A binder to this site on an archaeal lactoylglutathione lyase must satisfy two kinds of chemistry at once. Aromatic rings, methionines and a leucine offer nonpolar surface to cover, but among them lie charged side chains that give up their water only at a cost. The binder here is a nanobody. All structures and binding effects come from computation, not from measurement.

The target sequence is: MYFEEEDLDSFLKKLKEMNSIEYVHELKEQPWGQRVIRFYDPDMHIIEVGEPMESVVKRLLSEGLPVEETSKRTLMPEEFVRQFL

The starting nanobody is: DVQLQESGGGSVQAGGSLTLSCTASGLTSYFYTMGWYRQAPGKERELIATIISPRTIYYKDSVQGRFIITRDNTGDNTKSTVTLQMNRLKPEDTAVYYCNTAVFPLGKITWGQGTRVTVSS

In silico complex, binder last:
Amino acid sequence: MYFEEEDLDSFLKKLKEMNSIEYVHELKEQPWGQRVIRFYDPDMHIIEVGEPMESVVKRLLSEGLPVEETSKRTLMPEEFVRQFL
Amino acid sequence: DVQLQESGGGSVQAGGSLTLSCTASGLTSYFYTMGWYRQAPGKERELIATIISPRTIYYKDSVQGRFIITRDNTGDNTKSTVTLQMNRLKPEDTAVYYCNTAVFPLGKITWGQGTRVTVSS
Repeated sequence: MYFEEEDLDSFLKKLKEMNSIEYVHELKEQPWGQRVIRFYDPDMHIIEVGEPMESVVKRLLSEGLPVEETSKRTLMPEEFVRQFL
Repeated sequence: DVQLQESGGGSVQAGGSLTLSCTASGLTSYFYTMGWYRQAPGKERELIATIISPRTIYYKDSVQGRFIITRDNTGDNTKSTVTLQMNRLKPEDTAVYYCNTAVFPLGKITWGQGTRVTVSS
């Protein structure tokens, strides 16, 4: 299952307080620039929680990547990326 | 490998409606985009609508309010179907419509073969 969370640091902190969570990995930045947490539910299904791609695009643009390079890294259409200039 | 199968194109009079469908198979993740582009003769391919994430949908301004994109996962995480409901069609909507998907773990964009839509006056 895949979900989005604006504040992954706070989300991970809450998960750690549960003490029963088995992780695939904690917070990790993917090659496409998205920070993601992956862990197991009680039935051993993988749950993936990532930051919204709008946040990733905004961050890359603010760091100075041009629209074309931001689009290429995130796999987001250039038209979508331009919305955040 | 991800594969896309498109359907639903055809001819319709201005003011009519069509529904396009695209089924992606071979998905290996729940995280992917699916969307529609179109290309009219002599024009560049343009983005029409795409589902970016569960909560974020992009529409080109000229189709917003007329076109509706939805995604339906039919209980199998290896397949997904996206539909484009096209209402109040205009002659300027005449084009070949292409489905695509970006599958983030694979770093790969896959395109469909295209389906033709013709809107006559």

Residues are numbered sequentially along each chain, not by an antibody scheme. Each mutant is made from the current lead, initially the starting nanobody, and compared with it.

The first mutation, F31P, replaces a CDR1 phenylalanine that rests against the target's Tyr2, Gln34 and Met53. The predicted effect on binding is essentially none, and the lead is unchanged. Proline keeps the first two contacts and trades target Met53 for Trp32. Elsewhere, binder Phe104 picks up that methionine while binder Pro54 loses target Tyr2, so gains and losses may cancel.

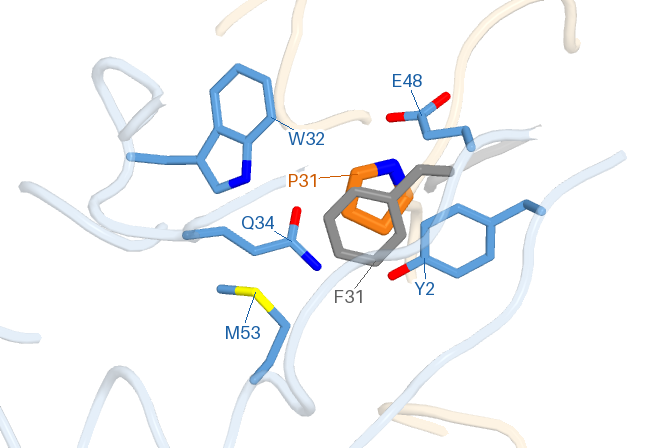
F31P, with the old side chain gray, the new one orange, and target residues including Tyr2, Trp32 and Met53 blue. Each close-up shows one of several predicted models, with close polar atoms joined by dashes; only those that persist from model to model count as bonds in the text.

In CDR2, S53K alters a serine that hydrogen-bonds to target Glu4. With lysine in place, the binder is predicted to fall far short of the current lead. No reliable bound arrangement emerges. Although lysine complements glutamate in charge, its long chain probably cannot fit where a small hydroxyl does.

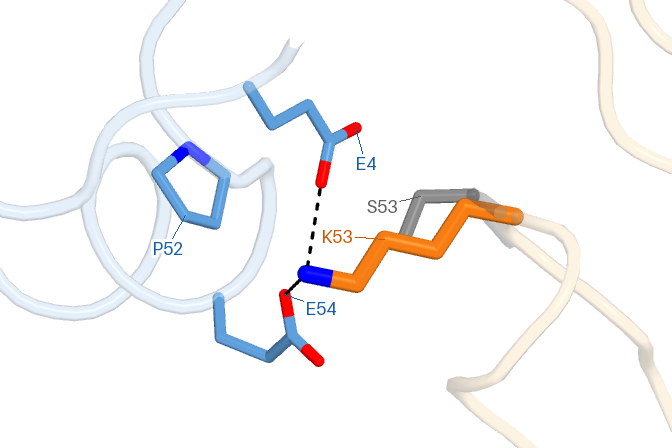
S53K beside target Glu4, Pro52 and Glu54.

K108N changes a CDR3 lysine that only grazes target Leu75. Should the binder carry it, affinity is expected to fall. The asparagine makes no persistent contact with the target, and so small a change in contacts does not explain the loss.

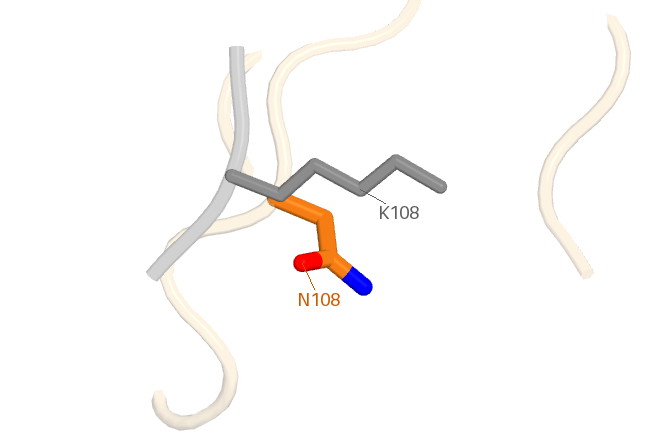
K108N, with no target residue near enough to be drawn.

T56R replaces a CDR2 threonine that hydrogen-bonds to target Glu54 and lies against both that residue and target Phe80. The direction of predicted binding is steeply downward. The mutant cannot be placed with confidence. Threonine supplies a hydroxyl and a methyl group in little space, a combination that arginine presumably cannot imitate.

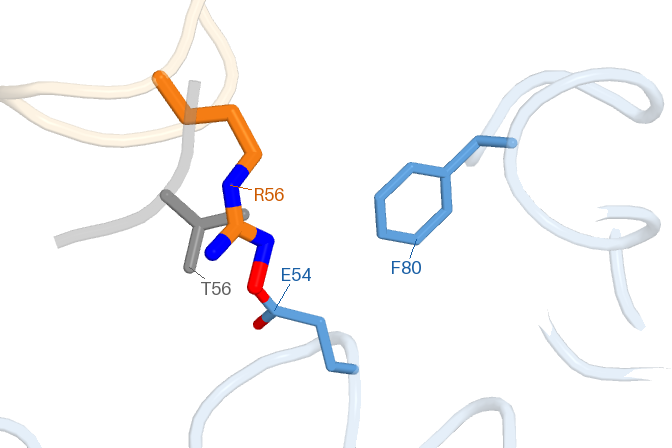
T56R beside target Glu54 and Phe80.

The next mutant pairs F31P with P105R, which replaces a CDR3 proline lying against target Trp32. With both in place, the binder is predicted to outperform the current lead, and it becomes the new lead. Pro31 touches target Tyr2 and Trp32, and binder Phe104 again reaches target Met53. Arg105 keeps the tryptophan contact and forms a salt bridge with target Glu48, despite the nearby positive charge of target Arg38. Since F31P alone is neutral, the gain probably comes from the arginine, whose ion pair appears to outweigh the repulsion.

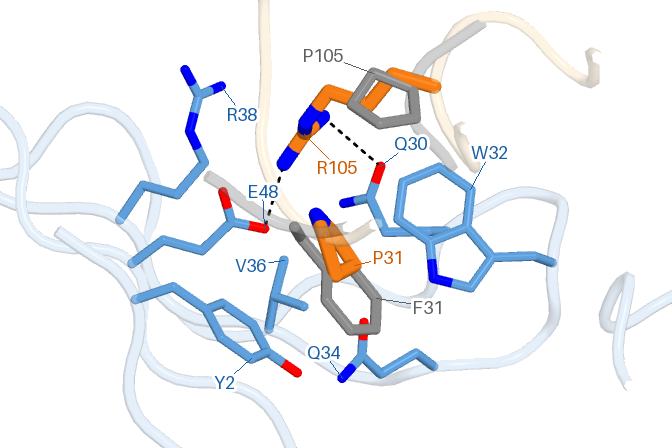
F31P and P105R among target residues including Tyr2, Trp32, Arg38 and Glu48.

F104Y and R105L together alter that arginine and its neighbor, a phenylalanine nestled among target Trp32, Met53, Leu75 and Met76. Should the binder carry this pair, its computed affinity will drop sharply. Tyr104 retains the ring's contacts and adds target Thr74, while Leu105 touches target Trp32 but cannot form the salt bridge. The lost ion pair, a hydroxyl in nonpolar surroundings, or both could be responsible.

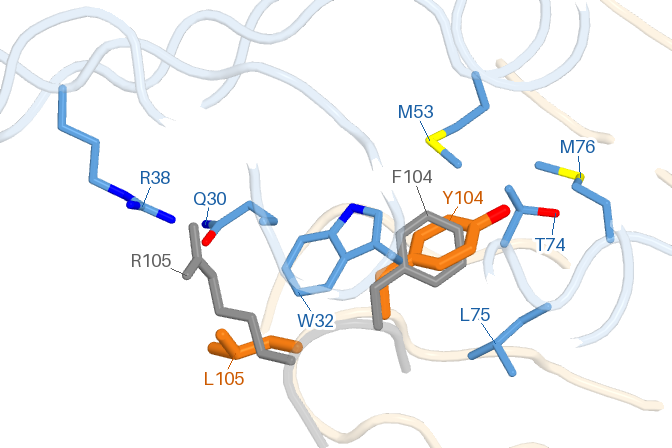
F104Y and R105L near target Trp32, Arg38, Met53, Leu75 and Met76.

Y30R and Y58R replace two binder tyrosines, one in CDR1 against target Tyr2, the other in CDR2 against target Glu79, Phe80 and Gln83. For this pair, predicted binding moves strongly downward. No dependable complex is obtained. Flexible arginines may be poor substitutes for broad, rigid rings, although the two effects cannot be separated.

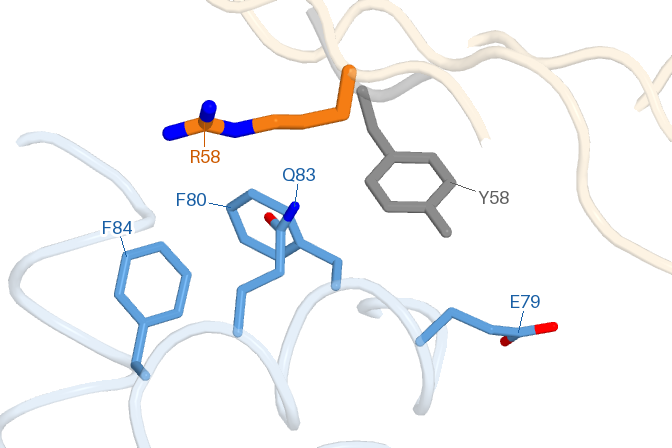
Y58R, superimposed on the lead's pose, with target Glu79, Phe80, Gln83 and Phe84.

P31Y changes the proline touching target Tyr2 and Trp32, and R105D simultaneously reverses the charge facing target Glu48. With these in place, the modelled binder greatly underperforms the current lead. Its position on the target is uncertain. Repulsion between carboxylates is a plausible cause, and this mutant says little about the tyrosine itself.

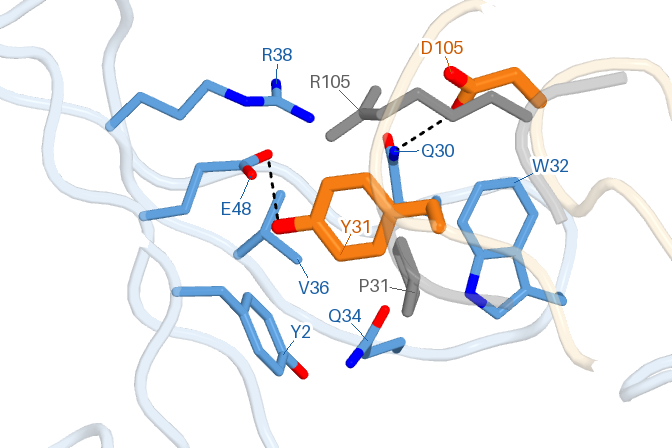
P31Y and R105D among target residues including Tyr2, Trp32, Arg38 and Glu48.

I52S substitutes serine for a CDR2 isoleucine seated on target Met76 and Phe80. Should the binder carry it, a large fall in affinity is expected. No well-defined binding mode is found. A short, polar side chain would likely leave this hydrophobic patch poorly covered.

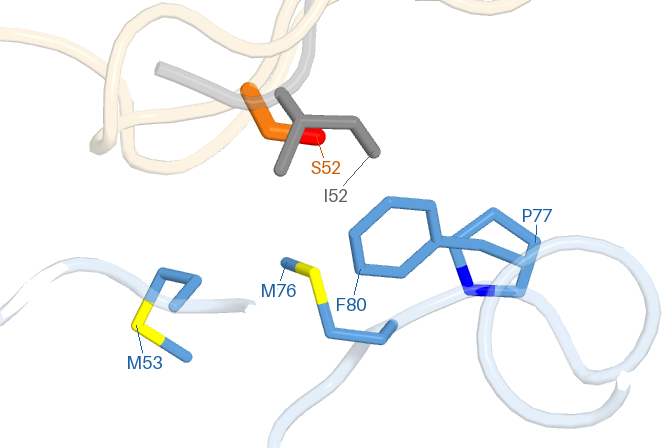
I52S, superimposed on the lead's pose, with target Met53, Met76, Pro77 and Phe80.

R55K exchanges one cation for another at a CDR2 position that brushes target Glu4 and Pro52. Predicted binding moves in neither direction to any clear degree, and the lead keeps its arginine. Lysine just reaches target Glu4, and binder Ile52 gains a contact with target Met53. The position seems peripheral enough for either cation to serve.

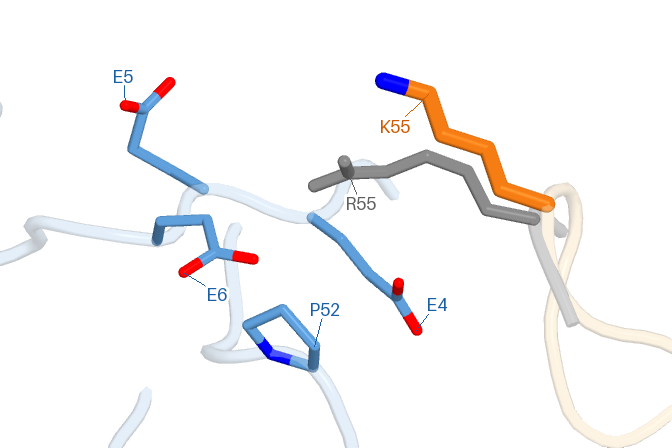
R55K near target Glu4, Glu5, Glu6 and Pro52.

In CDR3, V103Y enlarges a valine that skims target Leu75, while F104T replaces the ring set among target Trp32, Met53, Leu75 and Met76. With both in place, the binder is predicted to trail the current lead by a wide margin. Its contacts cannot be assigned reliably. Threonine is probably too small to fill the ring's place, though crowding by the new tyrosine may also contribute.

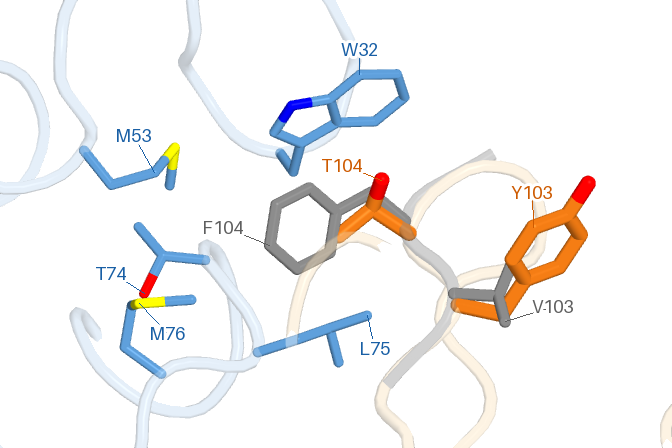
V103Y and F104T, superimposed on the lead's pose, with target Trp32, Met53, Thr74, Leu75 and Met76.

Y30E and I52L change the tyrosine resting on target Tyr2 and the isoleucine on target Met76 and Phe80. Should the binder carry the two, its predicted affinity will fall steeply. The model settles on no trustworthy arrangement. Glutamate sacrifices an aromatic contact, and leucine branches differently from isoleucine, so either mutation could account for the loss.

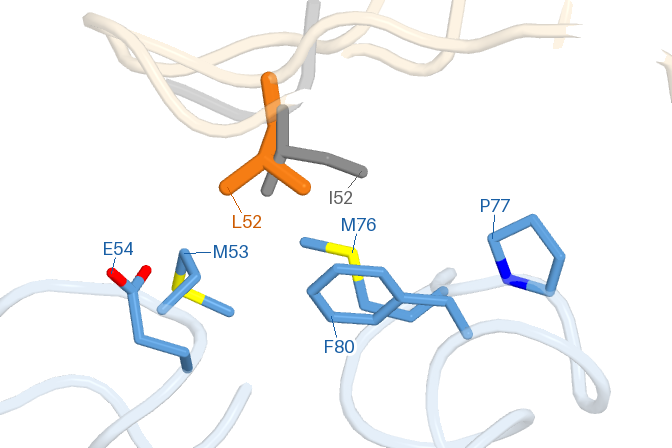
I52L near target Met53, Met76 and Phe80.

R105D is now made alone, replacing the arginine that lies on target Trp32 and pairs with target Glu48. The direction of computed binding is sharply downward. No convincing complex forms, so this mutation is enough to account for the earlier loss alongside P31Y. Aspartate might have been attracted to target Arg38, but the result suggests that the glutamate governs this position.

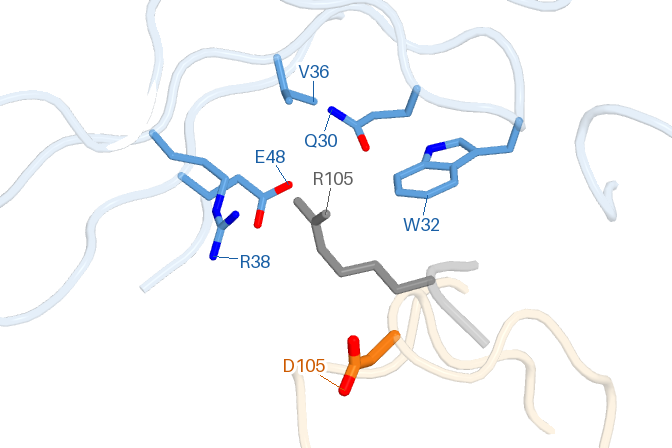
R105D, superimposed on the lead's pose, near target Trp32, Arg38 and Glu48.

P54I replaces a CDR2 proline in contact with target Tyr2. With isoleucine in place, the binder is predicted to far outperform the current lead, and the mutation is carried forward. Ile54 lies against both Tyr2 and Glu4 of the target. In addition, binder Ile52 reaches target Met53, and framework Leu47 gains a backbone hydrogen bond to target Glu79. The branched side chain probably covers more surface, and release from proline's ring may help the loop settle.

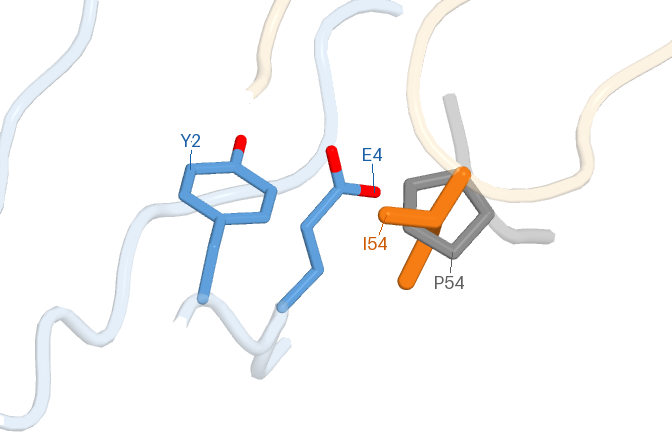
P54I beside target Tyr2 and Glu4.

I54K puts lysine in place of that isoleucine, next to target Tyr2 and Glu4. Should the binder carry it, affinity is expected to decline. Lysine touches the same two residues but makes no salt bridge with the glutamate. Compact nonpolar bulk appears to suit this spot better than a flexible chain with an unpaired charge.

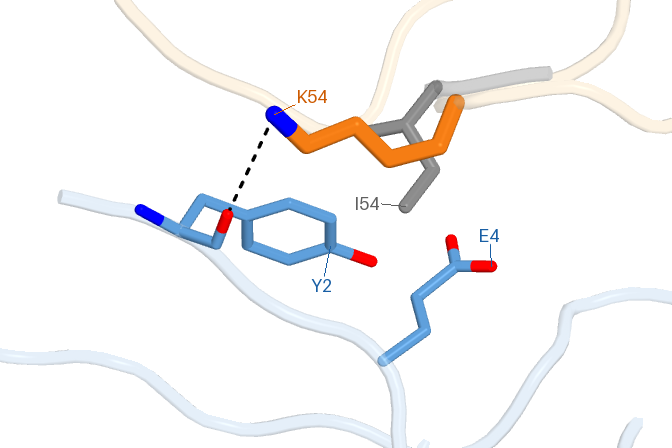
I54K beside target Tyr2 and Glu4.

G107R adds a side chain at a CDR3 glycine that scarcely reaches target Leu75. Predicted binding moves upward, and the mutant becomes the lead. Arg107 lies along target Leu75 and hydrogen-bonds to the backbone of target Lys72 and Arg73. Binder Pro31 and Ser53 gain contact with target Met53, while the hydrogen bond from framework Leu47 is lost. Backbone carbonyls can accept hydrogen bonds whatever the charge of their side chains, which likely explains how an arginine helps beside two basic residues.

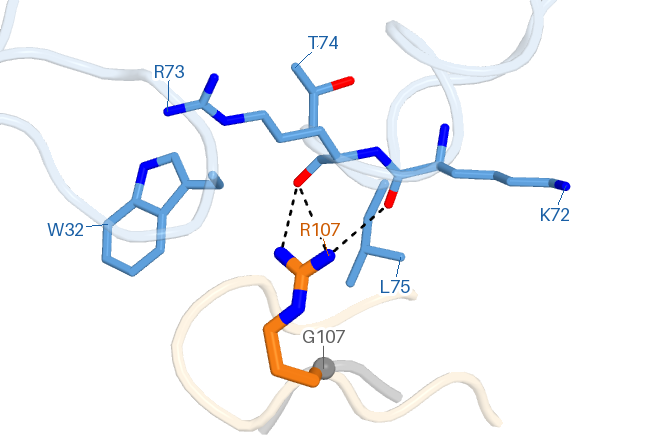
G107R with target Trp32, Lys72, Arg73, Thr74 and Leu75.

The best design overall carries F31P, P54I, P105R and G107R. It is predicted to bind far better than the starting nanobody, and its interface is modelled with confidence.

Its sequence is: DVQLQESGGGSVQAGGSLTLSCTASGLTSYPYTMGWYRQAPGKERELIATIISIRTIYYKDSVQGRFIITRDNTGDNTKSTVTLQMNRLKPEDTAVYYCNTAVFRLRKITWGQGTRVTVSS

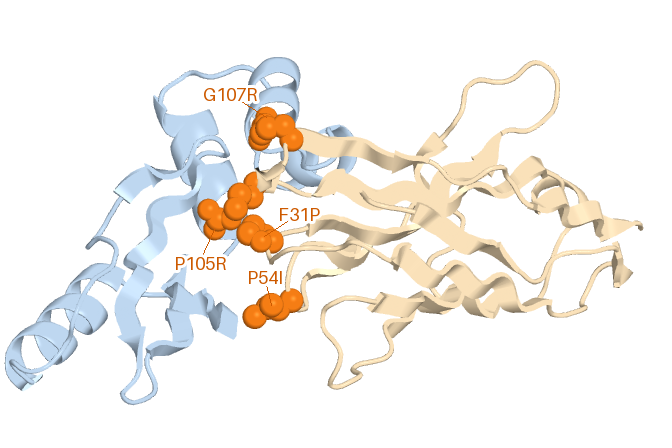
The whole final complex, with the target pale blue, the binder pale orange, and side chains that differ from the start as orange spheres.

The predictions favor a binder that covers the target's nonpolar surface with well-fitted side chains: Ile52 on target Met53, Met76 and Phe80, Phe104 among target Trp32, Leu75 and Met76, and Ile54 against target Tyr2. Binder Tyr30 and Tyr58 add aromatic contacts, although they, like Phe104, are tested only in double mutants. Small hydroxyl-bearing residues are preferred at binder positions 53 and 56, facing target Glu4 and Glu54. Arginine is favored at 105, where it pairs with target Glu48, and at 107, where it reaches the target backbone. Position 31 accepts phenylalanine or proline, 55 accepts arginine or lysine, and 108 prefers lysine to asparagine.

The changes to avoid are a small polar residue at 52, an acid at 105, and long cations at 53, 54 or 56. A nearby target glutamate is not reason enough to add a positive charge, which improves predicted binding only where the side chain appears to have both room and a well-placed partner.